Substitutions in a nanobody against a bacterial damage-inducible protein

The target was a bacterial damage-inducible protein: MYIIQTTHQFEKDYKRIQKSGQKNMQKIKTIMQRLADAEALEAKHKDHKLISNYTGHRECHIEPDWLLIYKIDGRHIIFVRTGSHSELFC

The starting nanobody, numbered sequentially along its chain, was: QLQLVESGGGLVQAGGSLRLSCTASGSSNTMGWFRQGPGKEREFVAVIFERLDFTYYVDSVKGRFTISRDNAKNTLYLQMNSLKSEDTAVYYCAAPPPGGLEYAYWGKGTRVTVSS

The predicted pose of the binder on its target:
């Protein structure tokens, strides 16, 4: 079980998606809770390590083009970014 | 510099309820409750991320405790229902500094004793 923290940029990403009205925010809340509980995610969420500019981070899919980037740091889980592939990597 | 003051602790019978309050001297997006039972390390209880409308609880209190906040009063609450003897602890309100990740600001705590 991890202590949850968020970055400032994650909070901006979250609010942008929430205000769009296009996404069910309960989906991301559920995934965040499961990750904080240190639960394995189902295969459809494609949880995996990142490399290059995000070395030390992990990514999972809330939906096919809705990503959550996070990092485990000791007893903390840090939610770093969320958004589409193009928003996060372009 | 954030100051946090807890209140509402006391003696309560098992199965009873208690509401803790934490008045903050300023606003913080993240605020949480921790507790330390006799002979135990301090443990996480609940956190609220106000701007996200997101709360998270340790498994042992899920369904029994509710964290909430009154922004007009800069006050964090912990509603504790169906109390058990293992909930006996000193309860602390905590917050990270602005832009920080670690909980650096702590209250002095309020004692909750649950009698069988």
């Amino acid at each position: 079980m991890y202590i949850i923290q968020t970055t400032h940029q994650f909070e901006k990403d979250y609010k942008r998606i929430q205000k769009s009205g296009q996404k069910n925010m309960q989906k991301i809340k559920t995934i965040m809770q499961r990750l904080a509980d240190a639960e394995a995610l189902e295969a459809k969420h494609k949880d995996h390590k990142l490399i290059s500019n995000y070395t030390g981070h992990r990514e999972c899919h809330i939906e096919p083009d809705w990503l959550l980037i996070y990092k485990i740091d000791g007893r903390h889980i840090i939610f770093v970014r969320t958004g589409s592939h193009s928003e996060l990597f372009c | 510099q954030l100051q946090l003051v807890e209140s509402g602790g006391g003696l309560v019978q098992a199965g009873g309820s208690l509401r803790l309050s934490c008045t903050a001297s300023g606003s913080s997006n993240t605020m949480g409750w921790f507790r330390q039972g006799p002979g135990k390390e301090r443990e996480f209880v609940a956190v609220i991320f106000e701007r996200l409308d997101f709360t998270y609880y340790v498994d042992s209190v899920k369904g029994r405790f509710t964290i909430s906040r009154d922004n007009a009063k800069n006050t964090l609450y912990l509603q504790m229902n169906s109390l058990k003897s293992e909930d006996t602890a000193v309860y602390y309100c905590a917050a990270p500094p602005p832009g920080g990740l670690e909980y650096a600001y702590w209250g002095k705590g309020t004692r909750v004793t649950v009698s069988s």

All structures and binding effects described here were computed rather than measured.

The first design changed the binder's phenylalanine 49 to serine and glycine 99 to aspartate, and was predicted to bind much more weakly than the start. Phe49 had lain against the target's strand residues Ile4, Gln5 and Thr6, while Gly99 had no steady partner. The new complex could not be modelled confidently. Losing the ring was a plausible cause, though the added charge may have contributed.

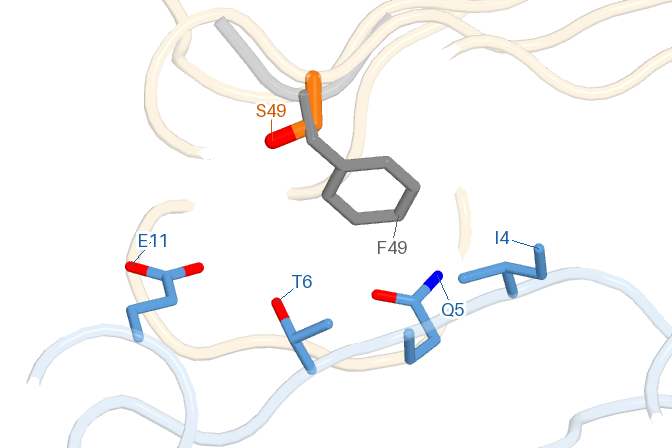
Phenylalanine 49 to serine, with the old side chain in gray, the new one in orange, and target Ile4, Gln5, Thr6 and Glu11 in blue. The close-ups each come from a single predicted structure, whose polar contacts are dashed; the text follows the consensus of the predictions, so the two can differ.

The start remained the incumbent, and changing its leucine 52 to valine and phenylalanine 54 to methionine weakened predicted binding. Leu52 had rested on the target's helical Glu11 and Tyr14, and Phe54 on target Ile4, Lys29, Met32 and Gln33. Valine is shorter than leucine and methionine lacks a flat ring, so either could have loosened the fit, but no reliable structure emerged to show it.

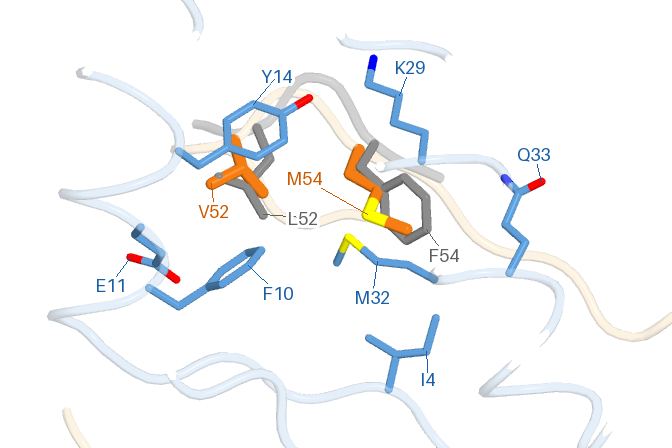
Leucine 52 to valine and phenylalanine 54 to methionine, among target Ile4, Glu11, Tyr14, Lys29, Met32 and Gln33.

Leucine 52 to phenylalanine, again with phenylalanine 54 to methionine, was predicted to destabilize the complex. Phe52 kept leucine's partners and also reached target Thr6, Phe10 and Lys29, but Met54 held only target Met32 and Gln33. The binder's Phe49 came away from target Gln5 and Thr6, and its Arg51 lost a backbone hydrogen bond to target Lys15. The local gains apparently did not repay the surrounding losses.

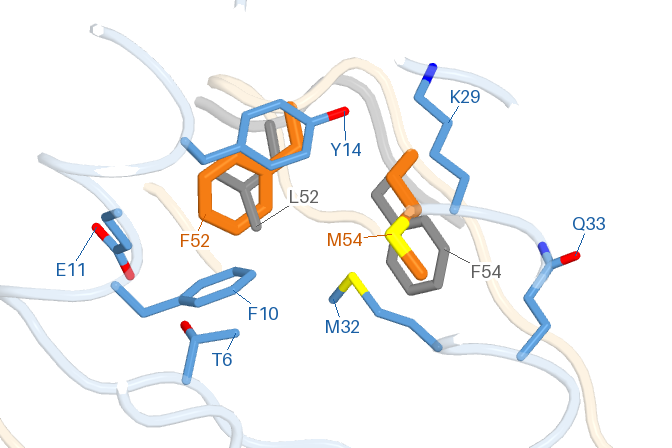
Leucine 52 to phenylalanine and phenylalanine 54 to methionine, among target Thr6, Phe10, Glu11, Tyr14, Lys29, Met32 and Gln33.

With tyrosine 56 to valine and glycine 100 to lysine, predicted binding was weaker. Tyr56 had spanned target Met1, Ile4, Gln33, Ala36 and Asp37, hydrogen bonding to the aspartate, whereas Gly100 had no lasting contact. The new arrangement was uncertain, but valine's side chain can neither reach as far nor form that bond.

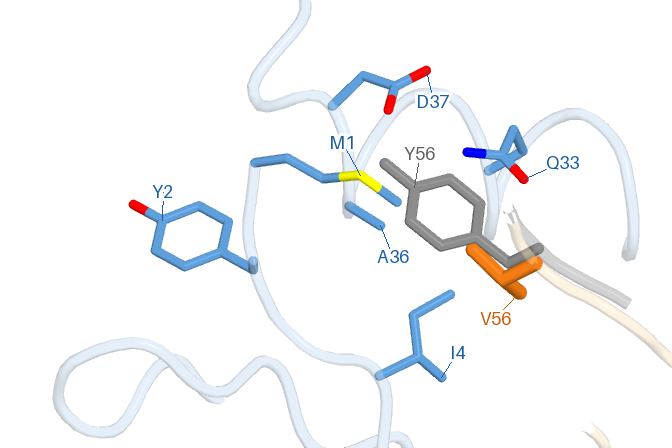
Tyrosine 56 to valine, beside target Met1, Ile4, Gln33, Ala36 and Asp37.

A design combining leucine 52 to valine with tyrosine 103 to glutamate was predicted to bind far more weakly. It could not be placed reliably on the target. Tyr103 had only grazed target Ile3, Ile4 and Gln5, but a carboxylate near those isoleucines may have compounded any loss of packing at binder position 52.

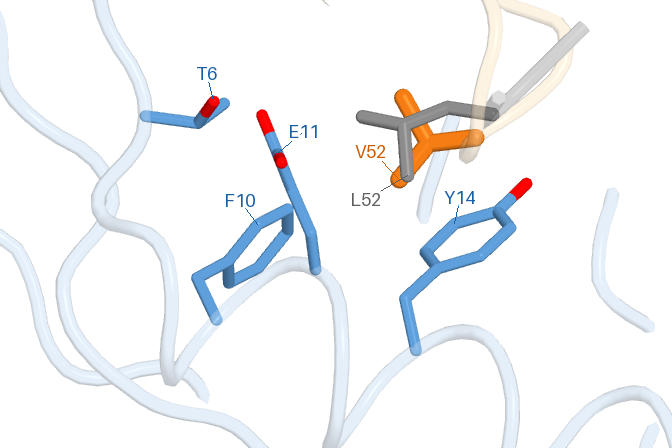
Leucine 52 to valine, beside target Thr6, Phe10, Glu11 and Tyr14.

Asparagine 29 to glutamate with tyrosine 56 to isoleucine gave weaker predicted binding. The binder's Asn29 had hydrogen bonded to target Glu11, which a glutamate might repel, and isoleucine could not replace tyrosine's bond to target Asp37. Without a trustworthy model, neither explanation could be checked.

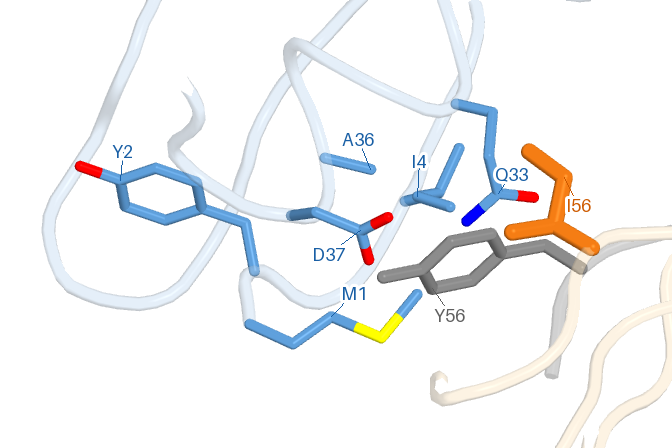
Tyrosine 56 to isoleucine, beside target Met1, Ile4, Gln33, Ala36 and Asp37.

On its own, phenylalanine 49 to alanine was predicted to destabilize the complex severely. Only a methyl group remained where a ring had covered the target strand from Ile4 to Thr6, and no convincing binding mode was found. This isolated substitution suggested that the starting interface depended on nonpolar bulk there.

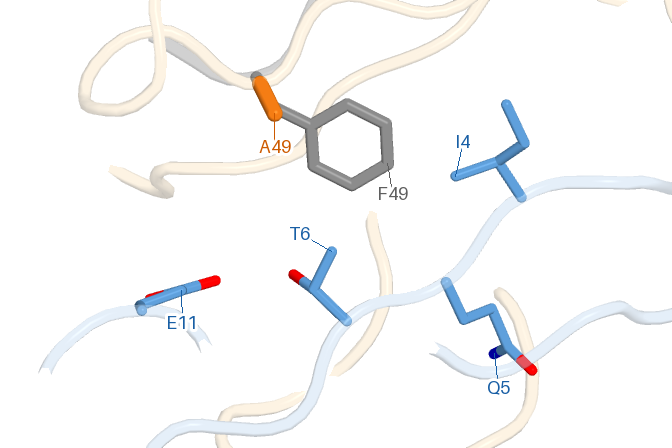
Phenylalanine 49 to alanine, with target Ile4, Gln5, Thr6 and Glu11.

Phenylalanine 49 to histidine also weakened predicted binding, though less than alanine had. Its contacts could not be assigned with confidence. A smaller, more polar ring may have replaced only part of phenylalanine's packing against the target strand.

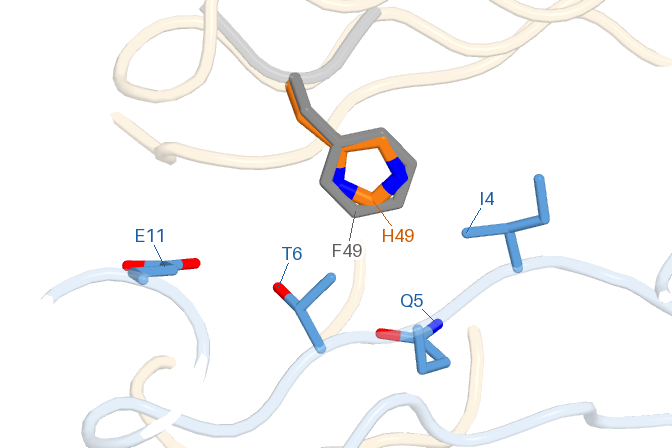
Phenylalanine 49 to histidine, with target Ile4, Gln5, Thr6 and Glu11.

Glycine 100 to serine left predicted binding essentially unchanged. Neither residue made steady contact with the target, so a small polar side chain presumably had little to gain or disturb. The starting nanobody stayed the incumbent.

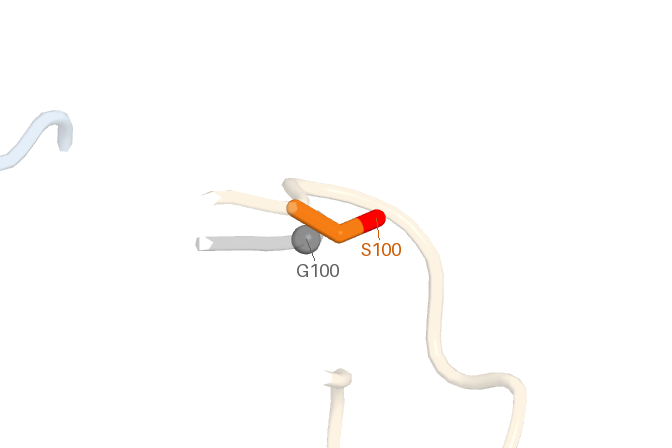
Glycine 100 to serine, with no target residue near enough to be drawn.

The design changing arginine 51 to tyrosine was predicted to bind more tightly and became the incumbent. Tyr51 kept the backbone hydrogen bond to target Lys15 and gained no new partner, while the binder's Phe49 stopped touching target Gln5. These contacts did not explain the improvement.

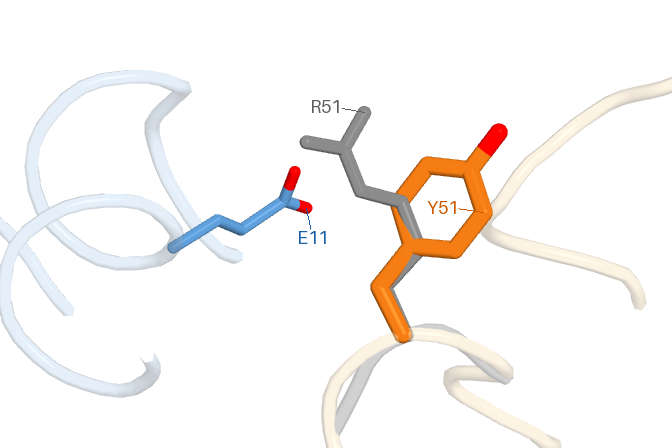
Arginine 51 to tyrosine, near target Glu11.

On that background, asparagine 29 to aspartate made no appreciable difference to predicted binding and was not kept. A hydrogen bond to target Glu11 gave way to a close approach of like charges, and binder Asp53 lost its salt bridge to target Lys29. Meanwhile binder Tyr51 gained a hydrogen bond to target Thr6 and settled against target Glu11 and Tyr14, which may have offset those costs.

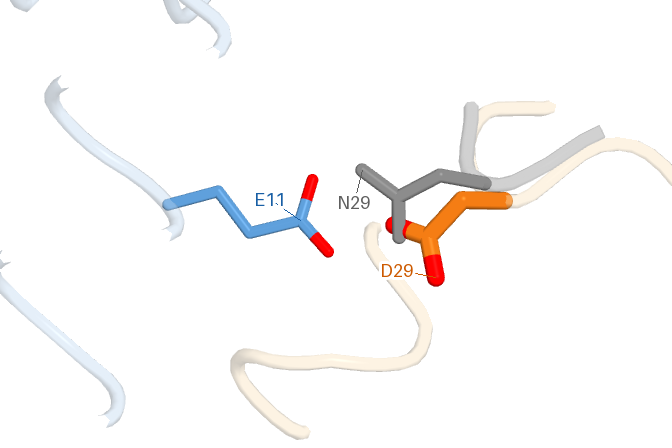
Asparagine 29 to aspartate, near target Glu11.

Returning tyrosine 51 to arginine while changing tyrosine 56 to histidine was predicted to stabilize the complex, and this design became the incumbent. Arg51 now formed a salt bridge with target Glu11. His56 packed less widely than tyrosine, on target Met1, Ile4 and Ala36, but preserved the hydrogen bond to target Asp37. Binder Thr55 gained a backbone hydrogen bond to target Gln33, while binder Leu101 left target Ile78. Since His56 was now the only difference from the start, it accounted for the gain over that sequence, perhaps because a compact polar ring let the neighbouring backbone approach the helix.

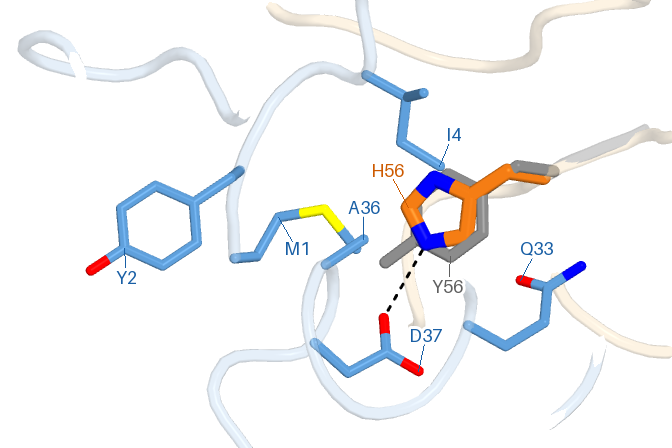
Tyrosine 56 to histidine, beside target Met1, Ile4, Gln33, Ala36 and Asp37.

Threonine 30 to valine with histidine 56 to tyrosine made predicted binding weaker. Thr30 had only brushed target Glu11, and Val30 had no steady partner. Tyr56 hydrogen bonded to target Asp37 and the backbone of target Ala36, and binder Leu101 regained target Ile78. The added contacts did not account for the decline, which agreed with a preference for histidine, although valine may have shared the cost.

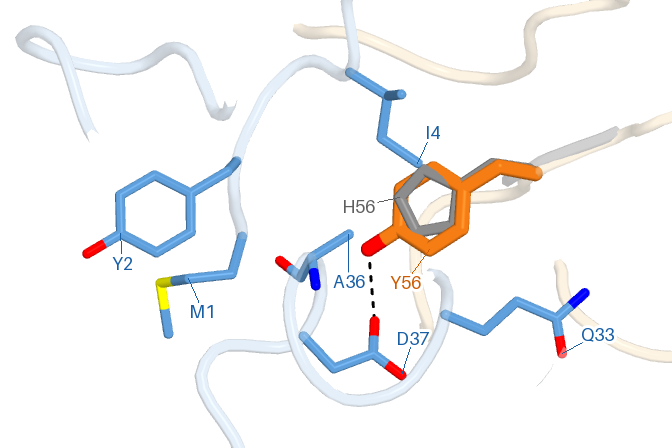
Histidine 56 to tyrosine, beside target Met1, Ile4, Gln33, Ala36 and Asp37.

Phenylalanine 54 to methionine together with threonine 55 to histidine was predicted to destabilize the complex greatly. Met54 touched the same target residues as the ring had, and His55 retained the backbone bond to target Gln33. Despite some added packing elsewhere, binder Arg51 lost its backbone bond to target Lys15 and lay near that lysine's positive charge. Repulsion and a less snug methionine could both have mattered, but the two substitutions were not separated.

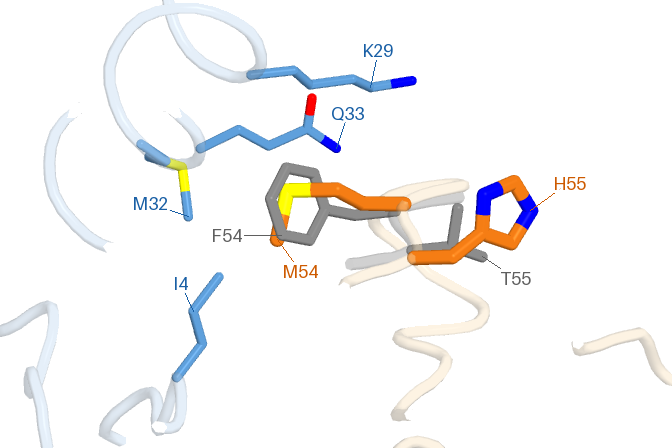
Phenylalanine 54 to methionine and threonine 55 to histidine, with target Ile4, Lys29, Met32 and Gln33.

After the single substitution of phenylalanine 54 to tyrosine, predicted binding was much weaker. The ring still sat among target Ile4, Lys29, Met32 and Gln33, and packing grew elsewhere. However, both flanking binder residues lost polar contacts: Asp53 its salt bridge to target Lys29, and Thr55 its backbone bond to target Gln33. This site probably could not accommodate a hydroxyl without disturbing its neighbours.

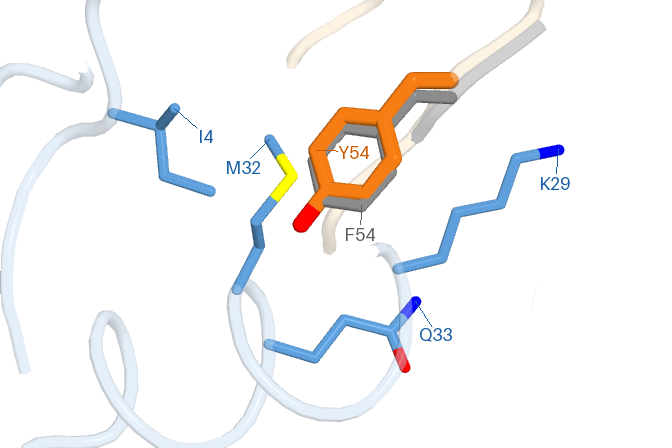
Phenylalanine 54 to tyrosine, with target Ile4, Lys29, Met32 and Gln33.

The design pairing phenylalanine 49 to isoleucine with proline 96 to tyrosine was predicted to bind more tightly, and both substitutions were carried forward. Phe49 had packed against target Ile4 and Thr6, whereas Ile49 only skimmed them and target Glu11. Tyr96, replacing a proline with no steady contact, both lay against target Gln5 and hydrogen bonded to it. Binder Phe44, His56 and Leu101 lost contact with target Ile3, Ala36 and Gln5, respectively. The tyrosine may have supplied a new hold on the strand while isoleucine preserved enough nonpolar bulk, but neither was tested alone.

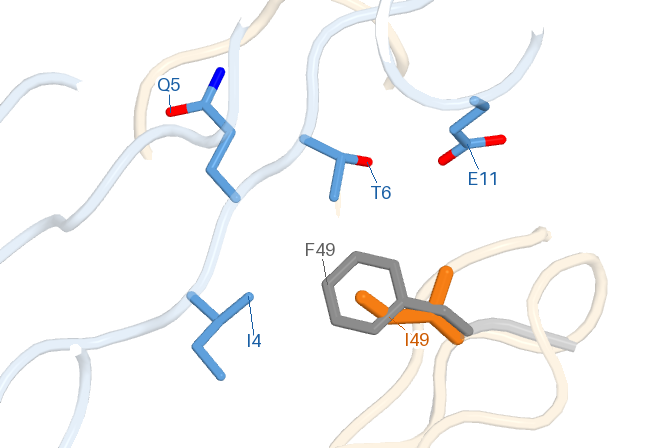
Phenylalanine 49 to isoleucine, with target Ile4, Gln5, Thr6 and Glu11.

Against this new incumbent, glycine 99 to aspartate with tyrosine 103 to tryptophan weakened predicted binding. Asp99 scarcely reached target His8, and Trp103 only grazed target Ile3, where tyrosine had packed. Binder Phe44 and His56 recovered target Ile3 and Ala36, apparently too little to offset a poorer fit at position 103 or the loss of a flexible glycine.

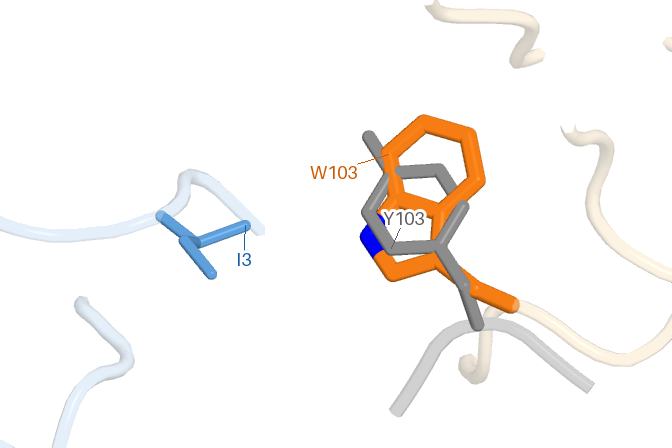
Tyrosine 103 to tryptophan, beside target Ile3.

Threonine 55 to asparagine with tyrosine 103 to tryptophan was predicted to destabilize the complex, so the incumbent stood. Asn55 kept the backbone bond to target Gln33, and Trp103 maintained the packing against target Ile3. Binder Arg51 lost its backbone bond to target Lys15, a possible cause, but the contacts at the substituted positions offered no explanation.

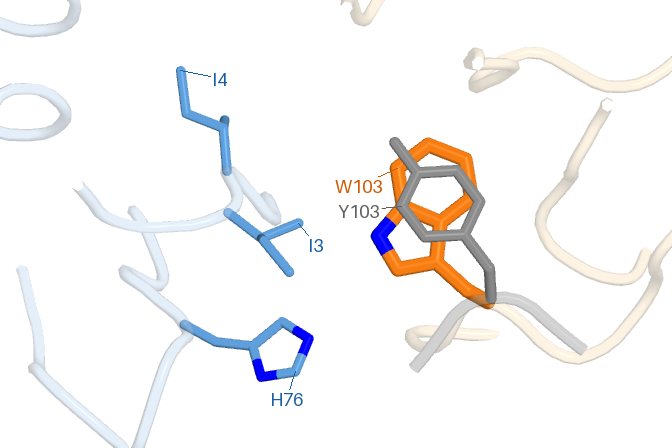
Tyrosine 103 to tryptophan, beside target Ile3, Ile4 and His76.

The best design overall carried phenylalanine 49 to isoleucine, tyrosine 56 to histidine and proline 96 to tyrosine. It was predicted to bind much more tightly than the start, with a confidently modelled interface.

Its sequence was: QLQLVESGGGLVQAGGSLRLSCTASGSSNTMGWFRQGPGKEREFVAVIIERLDFTHYVDSVKGRFTISRDNAKNTLYLQMNSLKSEDTAVYYCAAYPPGGLEYAYWGKGTRVTVSS

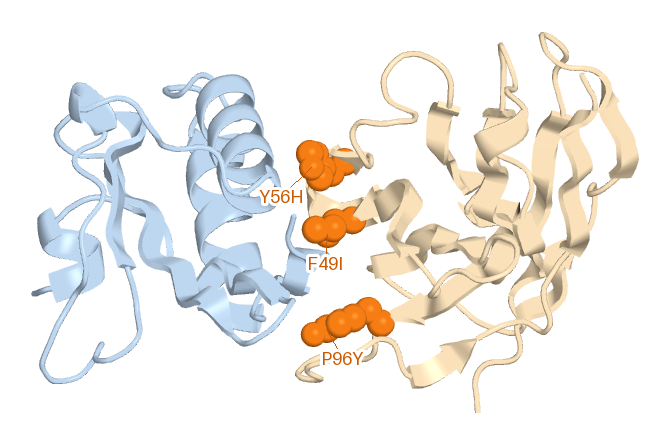
The whole final complex, with the target in pale blue, the binder in pale orange and the side chains that differ from the start as orange spheres.

Against this target, the predictions favored a binder that covered the N-terminal strand and nearby helices with close packing supported by polar bonds. Binder positions 51 to 56 carried most of the helical contacts. They favored leucine at 52 against target Phe10, Glu11 and Tyr14, phenylalanine at 54 among target Ile4, Lys29, Met32 and Gln33, and a compact hydrogen-bonding histidine at 56 facing target Asp37. In the final model, binder Arg51, Asp53 and Lys62 formed salt bridges with target Glu11, Lys29 and Asp37, although tyrosine also served at 51. Backbone hydrogen bonds to target Lys15 and Gln33 appeared worth preserving.

Along the strand, the predictions favored binder Tyr96 on target Gln5, in combination with a nonpolar isoleucine at 49, and binder Tyr103 on target Ile3. They disfavored small or polar residues at binder position 49 and an added hydroxyl at 54. Valine or phenylalanine at 52, methionine at 54, branched aliphatic residues at 56, aspartate at 99, and glutamate or tryptophan at 103 also accompanied weaker predicted binding, although each was tried only alongside another substitution.